The target was a Bacillota protein annotated as containing a phage replisome organiser N-terminal domain. Its binding site combined an exposed strand, neighboring helices and several loops. All outcomes are predictions drawn from modeled target–binder complexes, not measurements.

Target sequence: MKMEKRNWSDSLFPDFEEGGMRDRNGRIYFYRLGLDFMSDETIEWLEEEDKSQIYAYFYLKLCLAFLRKDGLLQQNVGERKLPCSMEYIAHKTRVPVHIVKQGMVKLEHVGLIKKLEDGRYYIPTLLEHLGSECGAAKRMRRMRYRKKAGEG

Starting minibinder: EEEFYVEEEDGKLYAGIDQPGDSAIILIELSEDGYLDIPIDIDDDDMSLLEAVFPFIKPLVFSKNRRESSRSRFRRFARLFRRVIRRFRRR

Modelled complex:
């Protein structure tokens, strides 16, 4: 039986450079979004009172915005790891702060985010959506797109 | 002016934005196994680009048709993407 799947004090993304990602083996990491995202029982529960899909979209943005921090919603100030304010989350996700305030409550209610004892939130399923592939393959696809655009 | 691309390769659909002058391209990959892959090095500038492509991915990701196969969703995305490109070009 697993009560807690992660030690949040450890980084899950090896050796990311500032402003980007890279690992020692040249692999590129990406977020894998399933096309059945809206058919998930938890997402259906999230939408039970509001069919607008605003909060499902907010959840996706949250995952993307905090992927580089291992799904921990935190600010680093020197050596301190502080809980994010709602204004900080609004800035990082480009979501209006009143939607963030409502969304954080709804997401916690259905279990898509959870609160640590120190007040920080985290996204418990984030790693299940992490994928990787060889950086050489990604570079070849980028070169192909650039060649296509240049040939016009 | 930005151009949107839809291209299929090795069972994957690639949708992206290309800008003149060798700008970075966001590549959102759709595989027939039912996943849309978003590069992890997204930051504030990439979040703006994600929002620009969201109208193209919304019908795929936010559909509740459980009986539709990934291949059918793939084909529907390609048709919707081509239609939205025409709207952008009318500016």
């Amino acid at each position: 039986m697993k009560m807690e799947k992660r030690n949040w004090s450890d980084s899950l993304f090896p050796d990311f450079e500032e402003g980007g990602m890279r690992d020692r083996n040249g692999r590129i990491y990406f977020y894998r979004l399933g096309l059945d995202f809206m058919s998930d029982e938890t997402i259906e529960w999230l939408e039970e009172e509001d069919k607008s899909q605003i909060y499902a979209y907010f959840y996706l943005k949250l995952c993307l915005a905090f992927l580089r921090k291992d799904g921990l919603l935190q600010q680093n100030v020197g050596e301190r790891k502080l809980p994010c304010s709602m204004e900080y989350i609004a800035h990082k996700t480009r979501v209006p702060v009143h939607i963030v305030k409502q969304g954080m409550v709804k997401l916690e209610h259905v279990g898509l985010i959870k609160k640590l004892e120190d007040g920080r939130y985290y996204i418990p399923t984030l790693l299940e959506h992490l994928g990787s592939e060889c950086g050489a393959a990604k570079r070849m696809r980028r070169m192909r797109y650039r060649k296509k655009a240049g040939e016009g | 002016e930005e151009e949107f691309y839809v291209e299929e390769e090795d069972g994957k659909l690639y949708a992206g934005i290309d800008q003149p002058g060798d700008s970075a391209i966001i590549l959102i990959e759709l595989s027939e196994d039912g996943y849309l892959d978003i590069p992890i090095d997204i930051d504030d500038d990439d979040m703006s680009l994600l929002e620009a492509v969201f109208p193209f991915i919304k019908p795929l990701v936010f559909s509740k048709n459980r009986r539709e196969s990934s291949r059918s969703r793939f084909r529907r995305f390609a048709r919707l993407f081509r239609r939205v490109i025409r709207r952008f070009r009318r500016r």

The 91-residue starting binder paired its fourth strand with target Y31–L35 and laid its first helix against target Y57, K61 and L64. It served as the first reference, meaning the best design so far, from which each new design was made and against which it was judged. All mutations were in the binder.

## Design 1

E9→K + P39→Y + F54→M raised predicted affinity and became the reference. Proline had only grazed the target, whereas Y39 packed against target M21, I28 and F30. Flexible M54 kept phenylalanine's contact with target Y57 and added L60, K61 and L64. K9 gave up a salt bridge to target R144 as the pose shifted. Broader nonpolar packing plausibly outweighed that loss.

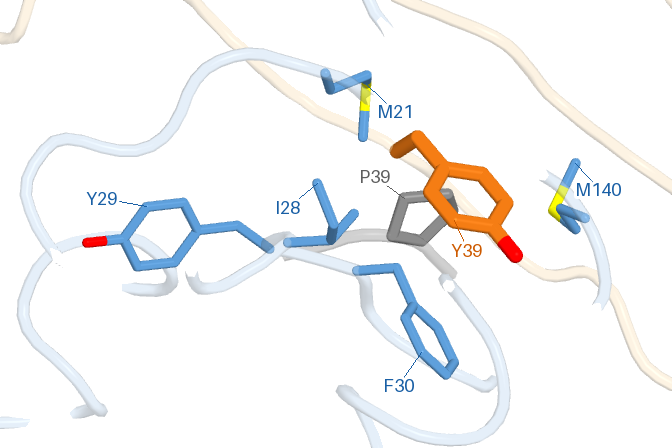
P39→Y is shown with target M21, I28, Y29 and F30, with the old side chain gray, the new one orange and target residues blue. These views use one predicted model apiece and draw its polar contacts as dashes; the text follows the consensus of the predictions, so the two can differ.

## Design 2

The predicted effect of E7→Q + A15→S + L36→F + I38→M was negative. Positions 7 and 15 lost touch with target W8. The strand's backbone hydrogen bonds survived, but F36 stopped packing against target L33, and M38 traded target L64 for Y31. The original branched side chains may have fitted better.

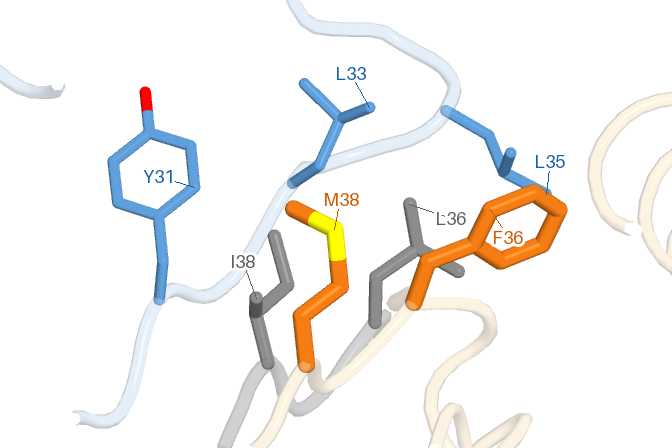
I38→M and L36→F are shown with target Y31, L33 and L35, the old binder overlaid on the new pose.

## Design 3

Y5→F + I38→Y + M54→F + K58→R was expected to hurt greatly. Previously, Y5 had touched target W8, I38 target L33 and L64, and M54 and K58 target Y57. No reliable binding arrangement emerged, so new contacts could not be assessed.

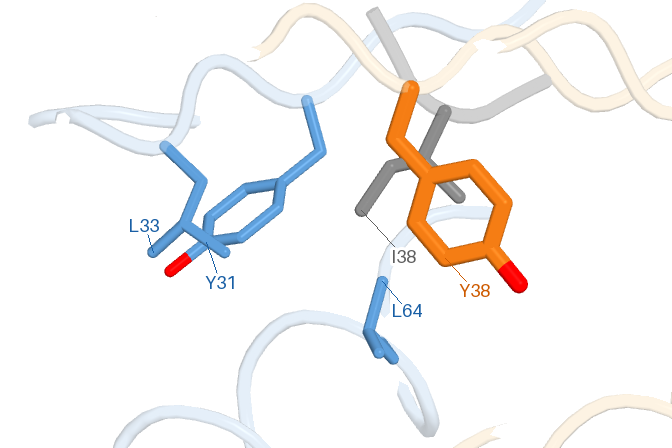
I38→Y is shown with target Y31, L33 and L64.

## Design 4

With Y14→K + V61→Q, predicted affinity was lower. K14 still touched target F13, while Q61 kept target L33 but exchanged F37 for M38. A polar amide may have suited this hydrophobic patch less than valine did.

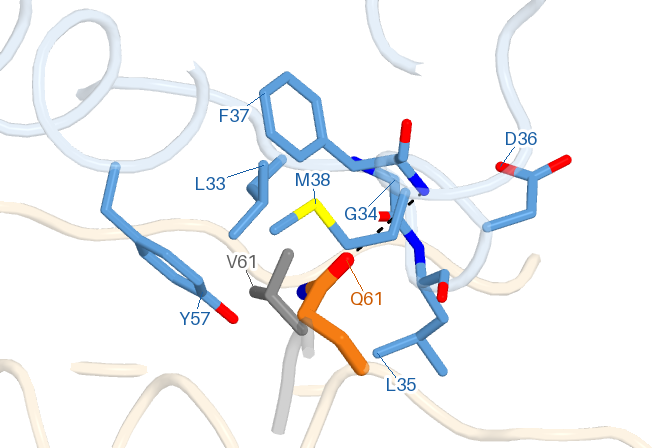
V61→Q is shown with target L33, F37, M38 and Y57.

## Design 5

E8→M + L30→F + I40→P + E51→L left predicted affinity about the same, and the reference stood. In a different pose, F30 packed more fully against target L35, and L51 replaced a salt bridge to target K61 with packing against F37, Y57 and L60. P40 only brushed target L64 and L67, where isoleucine had packed, and position 8 remained unengaged. Gains and losses may have canceled.

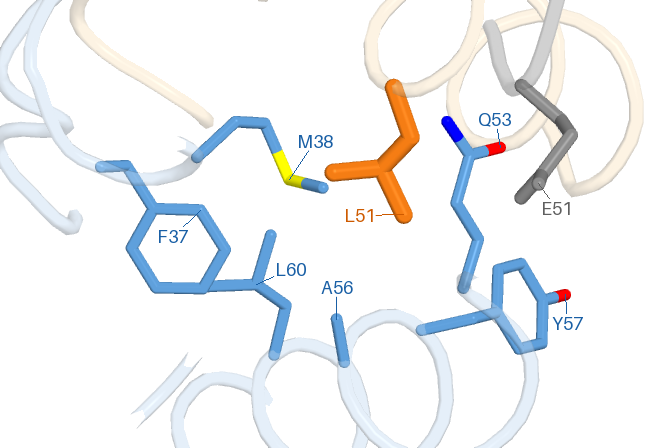
E51→L is shown with target F37, Y57 and L60, the old binder overlaid on the new pose.

## Design 6

The predicted effect of E7→P was neutral, leaving the reference unchanged. Proline touched target W8 as glutamate had, suggesting that this contact needed no charge.

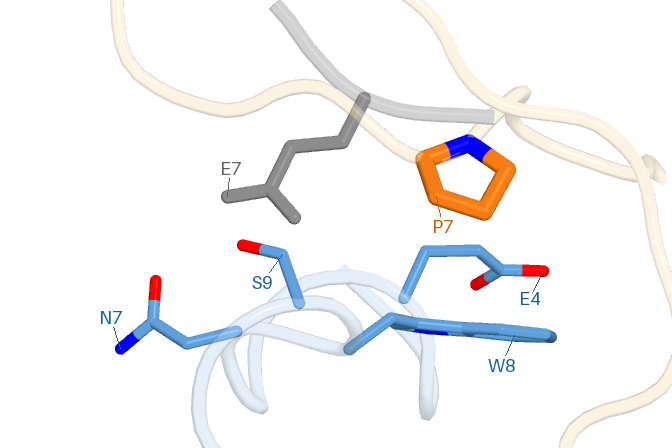
E7→P is shown with target N7, W8 and S9.

## Design 7

L27→H + D41→R gave much higher predicted affinity and became the reference. Position 27 moved from target F13 to W8. D41 had formed a salt bridge with target R68; R41 instead paired with target D23, packed against N25 and I28, and hydrogen-bonded to the G26 backbone. Arginine's reach and hydrogen-bond donors appeared to suit this loop despite the nearby positive charge of target R6, although H27 may also have contributed.

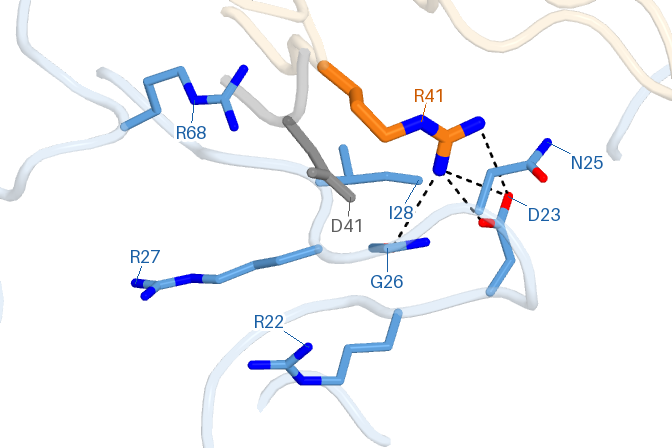
D41→R is shown with target D23, N25, G26, I28 and R68.

## Design 8

I40→L + I42→V + E51→D + F56→V was expected to help and was carried forward. E51 had only packed against target R94, whereas the shorter D51 also formed salt bridges with target K61 and R94, a possible source of the gain. L40 preserved the backbone bond to target Y29, V42 only grazed target R68 where isoleucine's backbone had bonded, and position 56 still made no lasting contact.

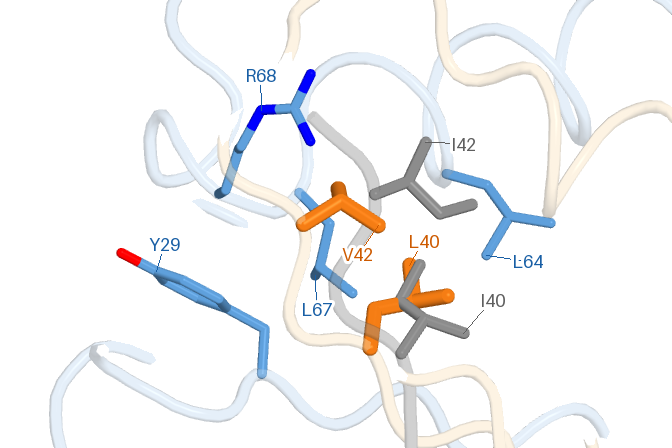
I40→L and I42→V are shown with target Y29, L64, L67 and R68, the old binder overlaid on the new pose.

## Design 9

L40→M alone had a positive predicted effect and became the reference. Methionine retained the backbone bond to target Y29 and reached target L64 and L67, probably filling hydrophobic space that leucine had left open. Elsewhere, binder Y14 and R41 gained hydrogen bonds to the backbone of target S9 and R27, respectively.

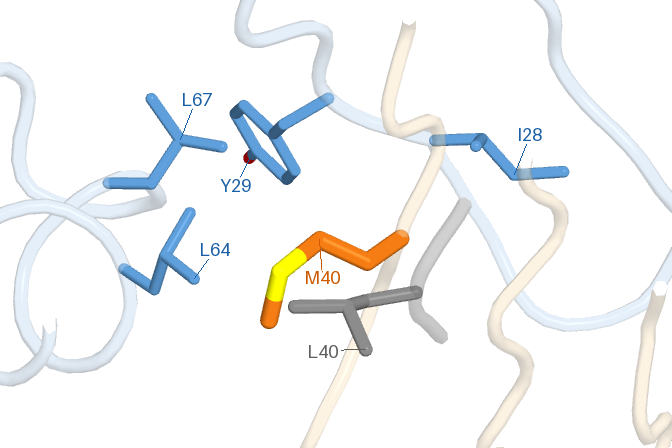
L40→M is shown with target Y29, L64 and L67.

## Design 10

Predicted affinity was far lower with K9→L + I38→F + R41→Y + M54→E. L9 lost a salt bridge to target D10, and Y41 abandoned the target D23–R27 loop for M21. E54 kept target Y57 but lost L60 and L64, consistent with a charge being ill suited to nonpolar surroundings. F38 preserved isoleucine's contacts.

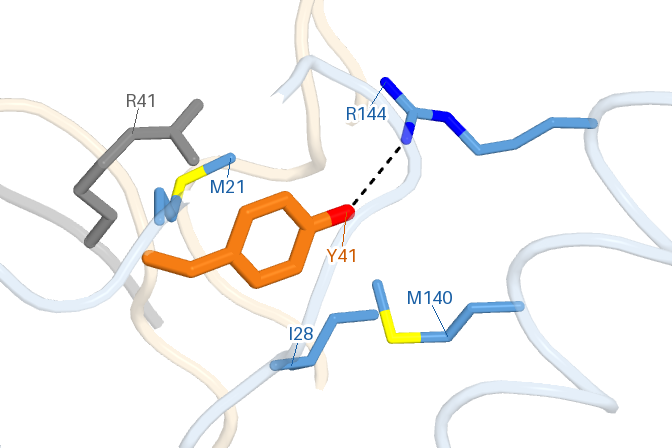
R41→Y is shown with target M21 and I28, the old binder overlaid on the new pose.

## Design 11

Y5→F + Y14→F, removing two hydroxyl groups, had a strongly negative predicted effect. F5 still touched target W8 and added R6. F14 moved to target L12, losing its packing against W8 and S9 and the hydrogen bond to the S9 backbone. Tyrosine's hydroxyl may have anchored that region.

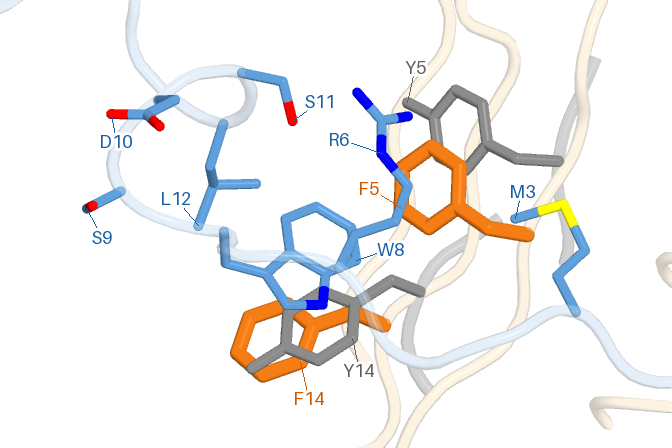
Y14→F and Y5→F are shown with target R6, W8, S9 and L12.

## Design 12

Y5→E alone sharply lowered predicted affinity. Glutamate barely reached target W8, where tyrosine had packed. Binder Y14 also lost its hydrogen bond to target S9, and binder S23 and I25 lost their packing on target N25 and I28, suggesting that Y5 supported a wider surface.

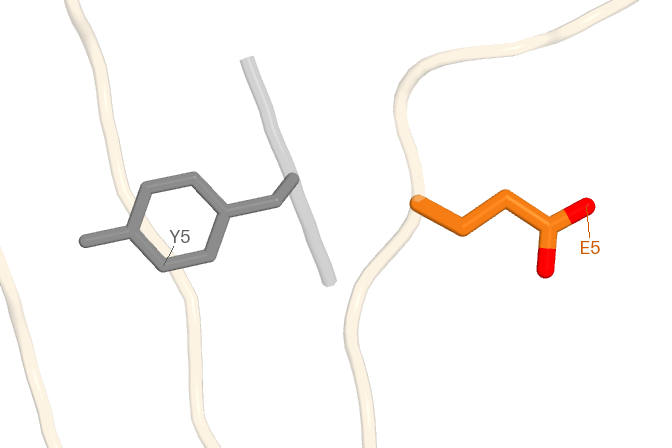
Y5→E is shown with the old binder overlaid on the new pose and no target residue near enough to draw.

## Design 13

Y39→K + R41→D + M47→F was expected to hurt substantially. K39 exchanged aromatic contacts with target F13 and F30 for M21. D41 returned to target R68, giving up the D23–R27 loop, so that salt bridge seemed a poor substitute. F47 kept target K92 but traded A65 for H91.

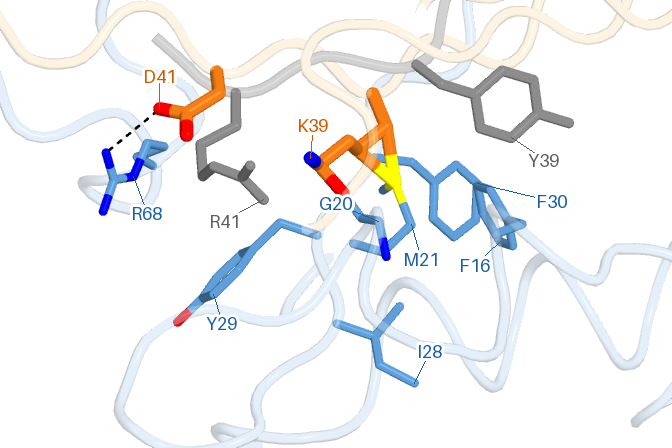
Y39→K and R41→D are shown with target M21, I28, F30 and R68.

## Design 14

For E7→D + Y14→F, predicted affinity was much lower. Neither new residue held a stable target contact. E7 had been peripheral, whereas Y14 had engaged target W8 and S9, making the missing hydroxyl the likelier cause, though it was never tested alone.

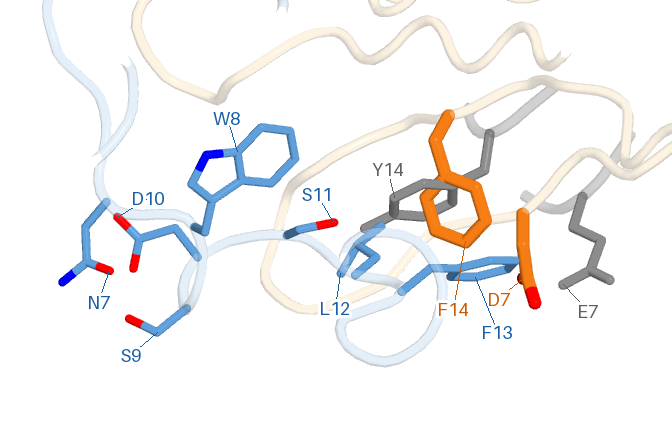
Y14→F and E7→D are shown with target N7, W8 and S9.

## Design 15

E29→S + G34→Q + M47→I had a negative predicted effect. S29 lost a marginal contact with target W8, Q34 kept the backbone bond to target L35, and I47 exchanged target A65 for R94. Binder Y14 also lost its hold on target W8 and S9, which these local changes did not readily explain.

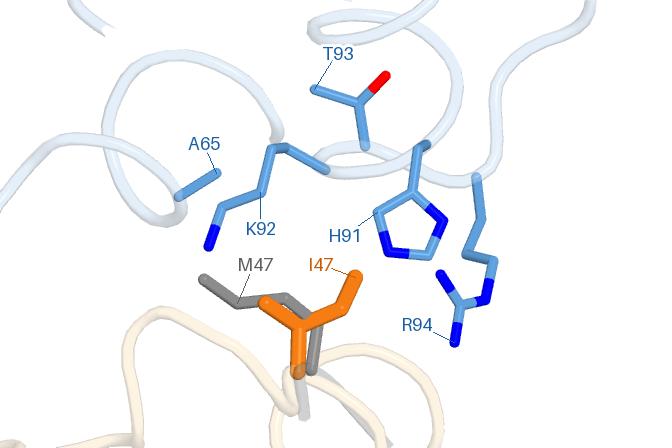
M47→I is shown with target A65, K92 and R94.

## Final design and target preferences

Design 9 was the best overall, with a confidently modeled interface and far higher predicted affinity than the start. It carried E9→K + L27→H + P39→Y + I40→M + D41→R + I42→V + E51→D + F54→M + F56→V.

Final sequence: EEEFYVEEKDGKLYAGIDQPGDSAIIHIELSEDGYLDIYMRVDDDDMSLLDAVMPVIKPLVFSKNRRESSRSRFRRFARLFRRVIRRFRRR

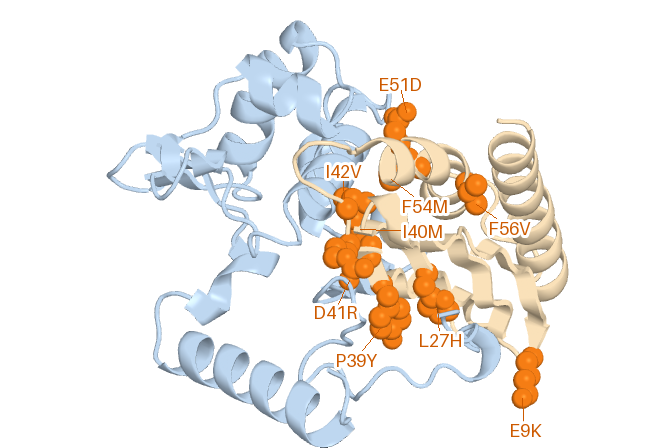
The final complex shows the target in pale blue, the binder in pale orange and side chains changed from the start as orange spheres.

The predictions favored a binder strand paired with target Y29–L35, with aliphatic L36 and I38 against target L33, aromatic Y39 against target F13 and F30, and long, flexible M40 reaching target L64 and L67. Binder R41 suited the target D23–R27 loop, and tyrosines at binder positions 5 and 14 suited target W8 and S9. On the binder helix, nonpolar M47, M54 and V61 covered target A65, Y57–L64 and F37, respectively, while acidic D51 met target R94.

The predictions disfavored glutamate at binder position 5, and designs that replaced Y14 or R41, enlarged I38, or put polar residues at 54 or 61. Single mutations supported only the preferences at positions 5 and 40; the rest were inferred from combined changes.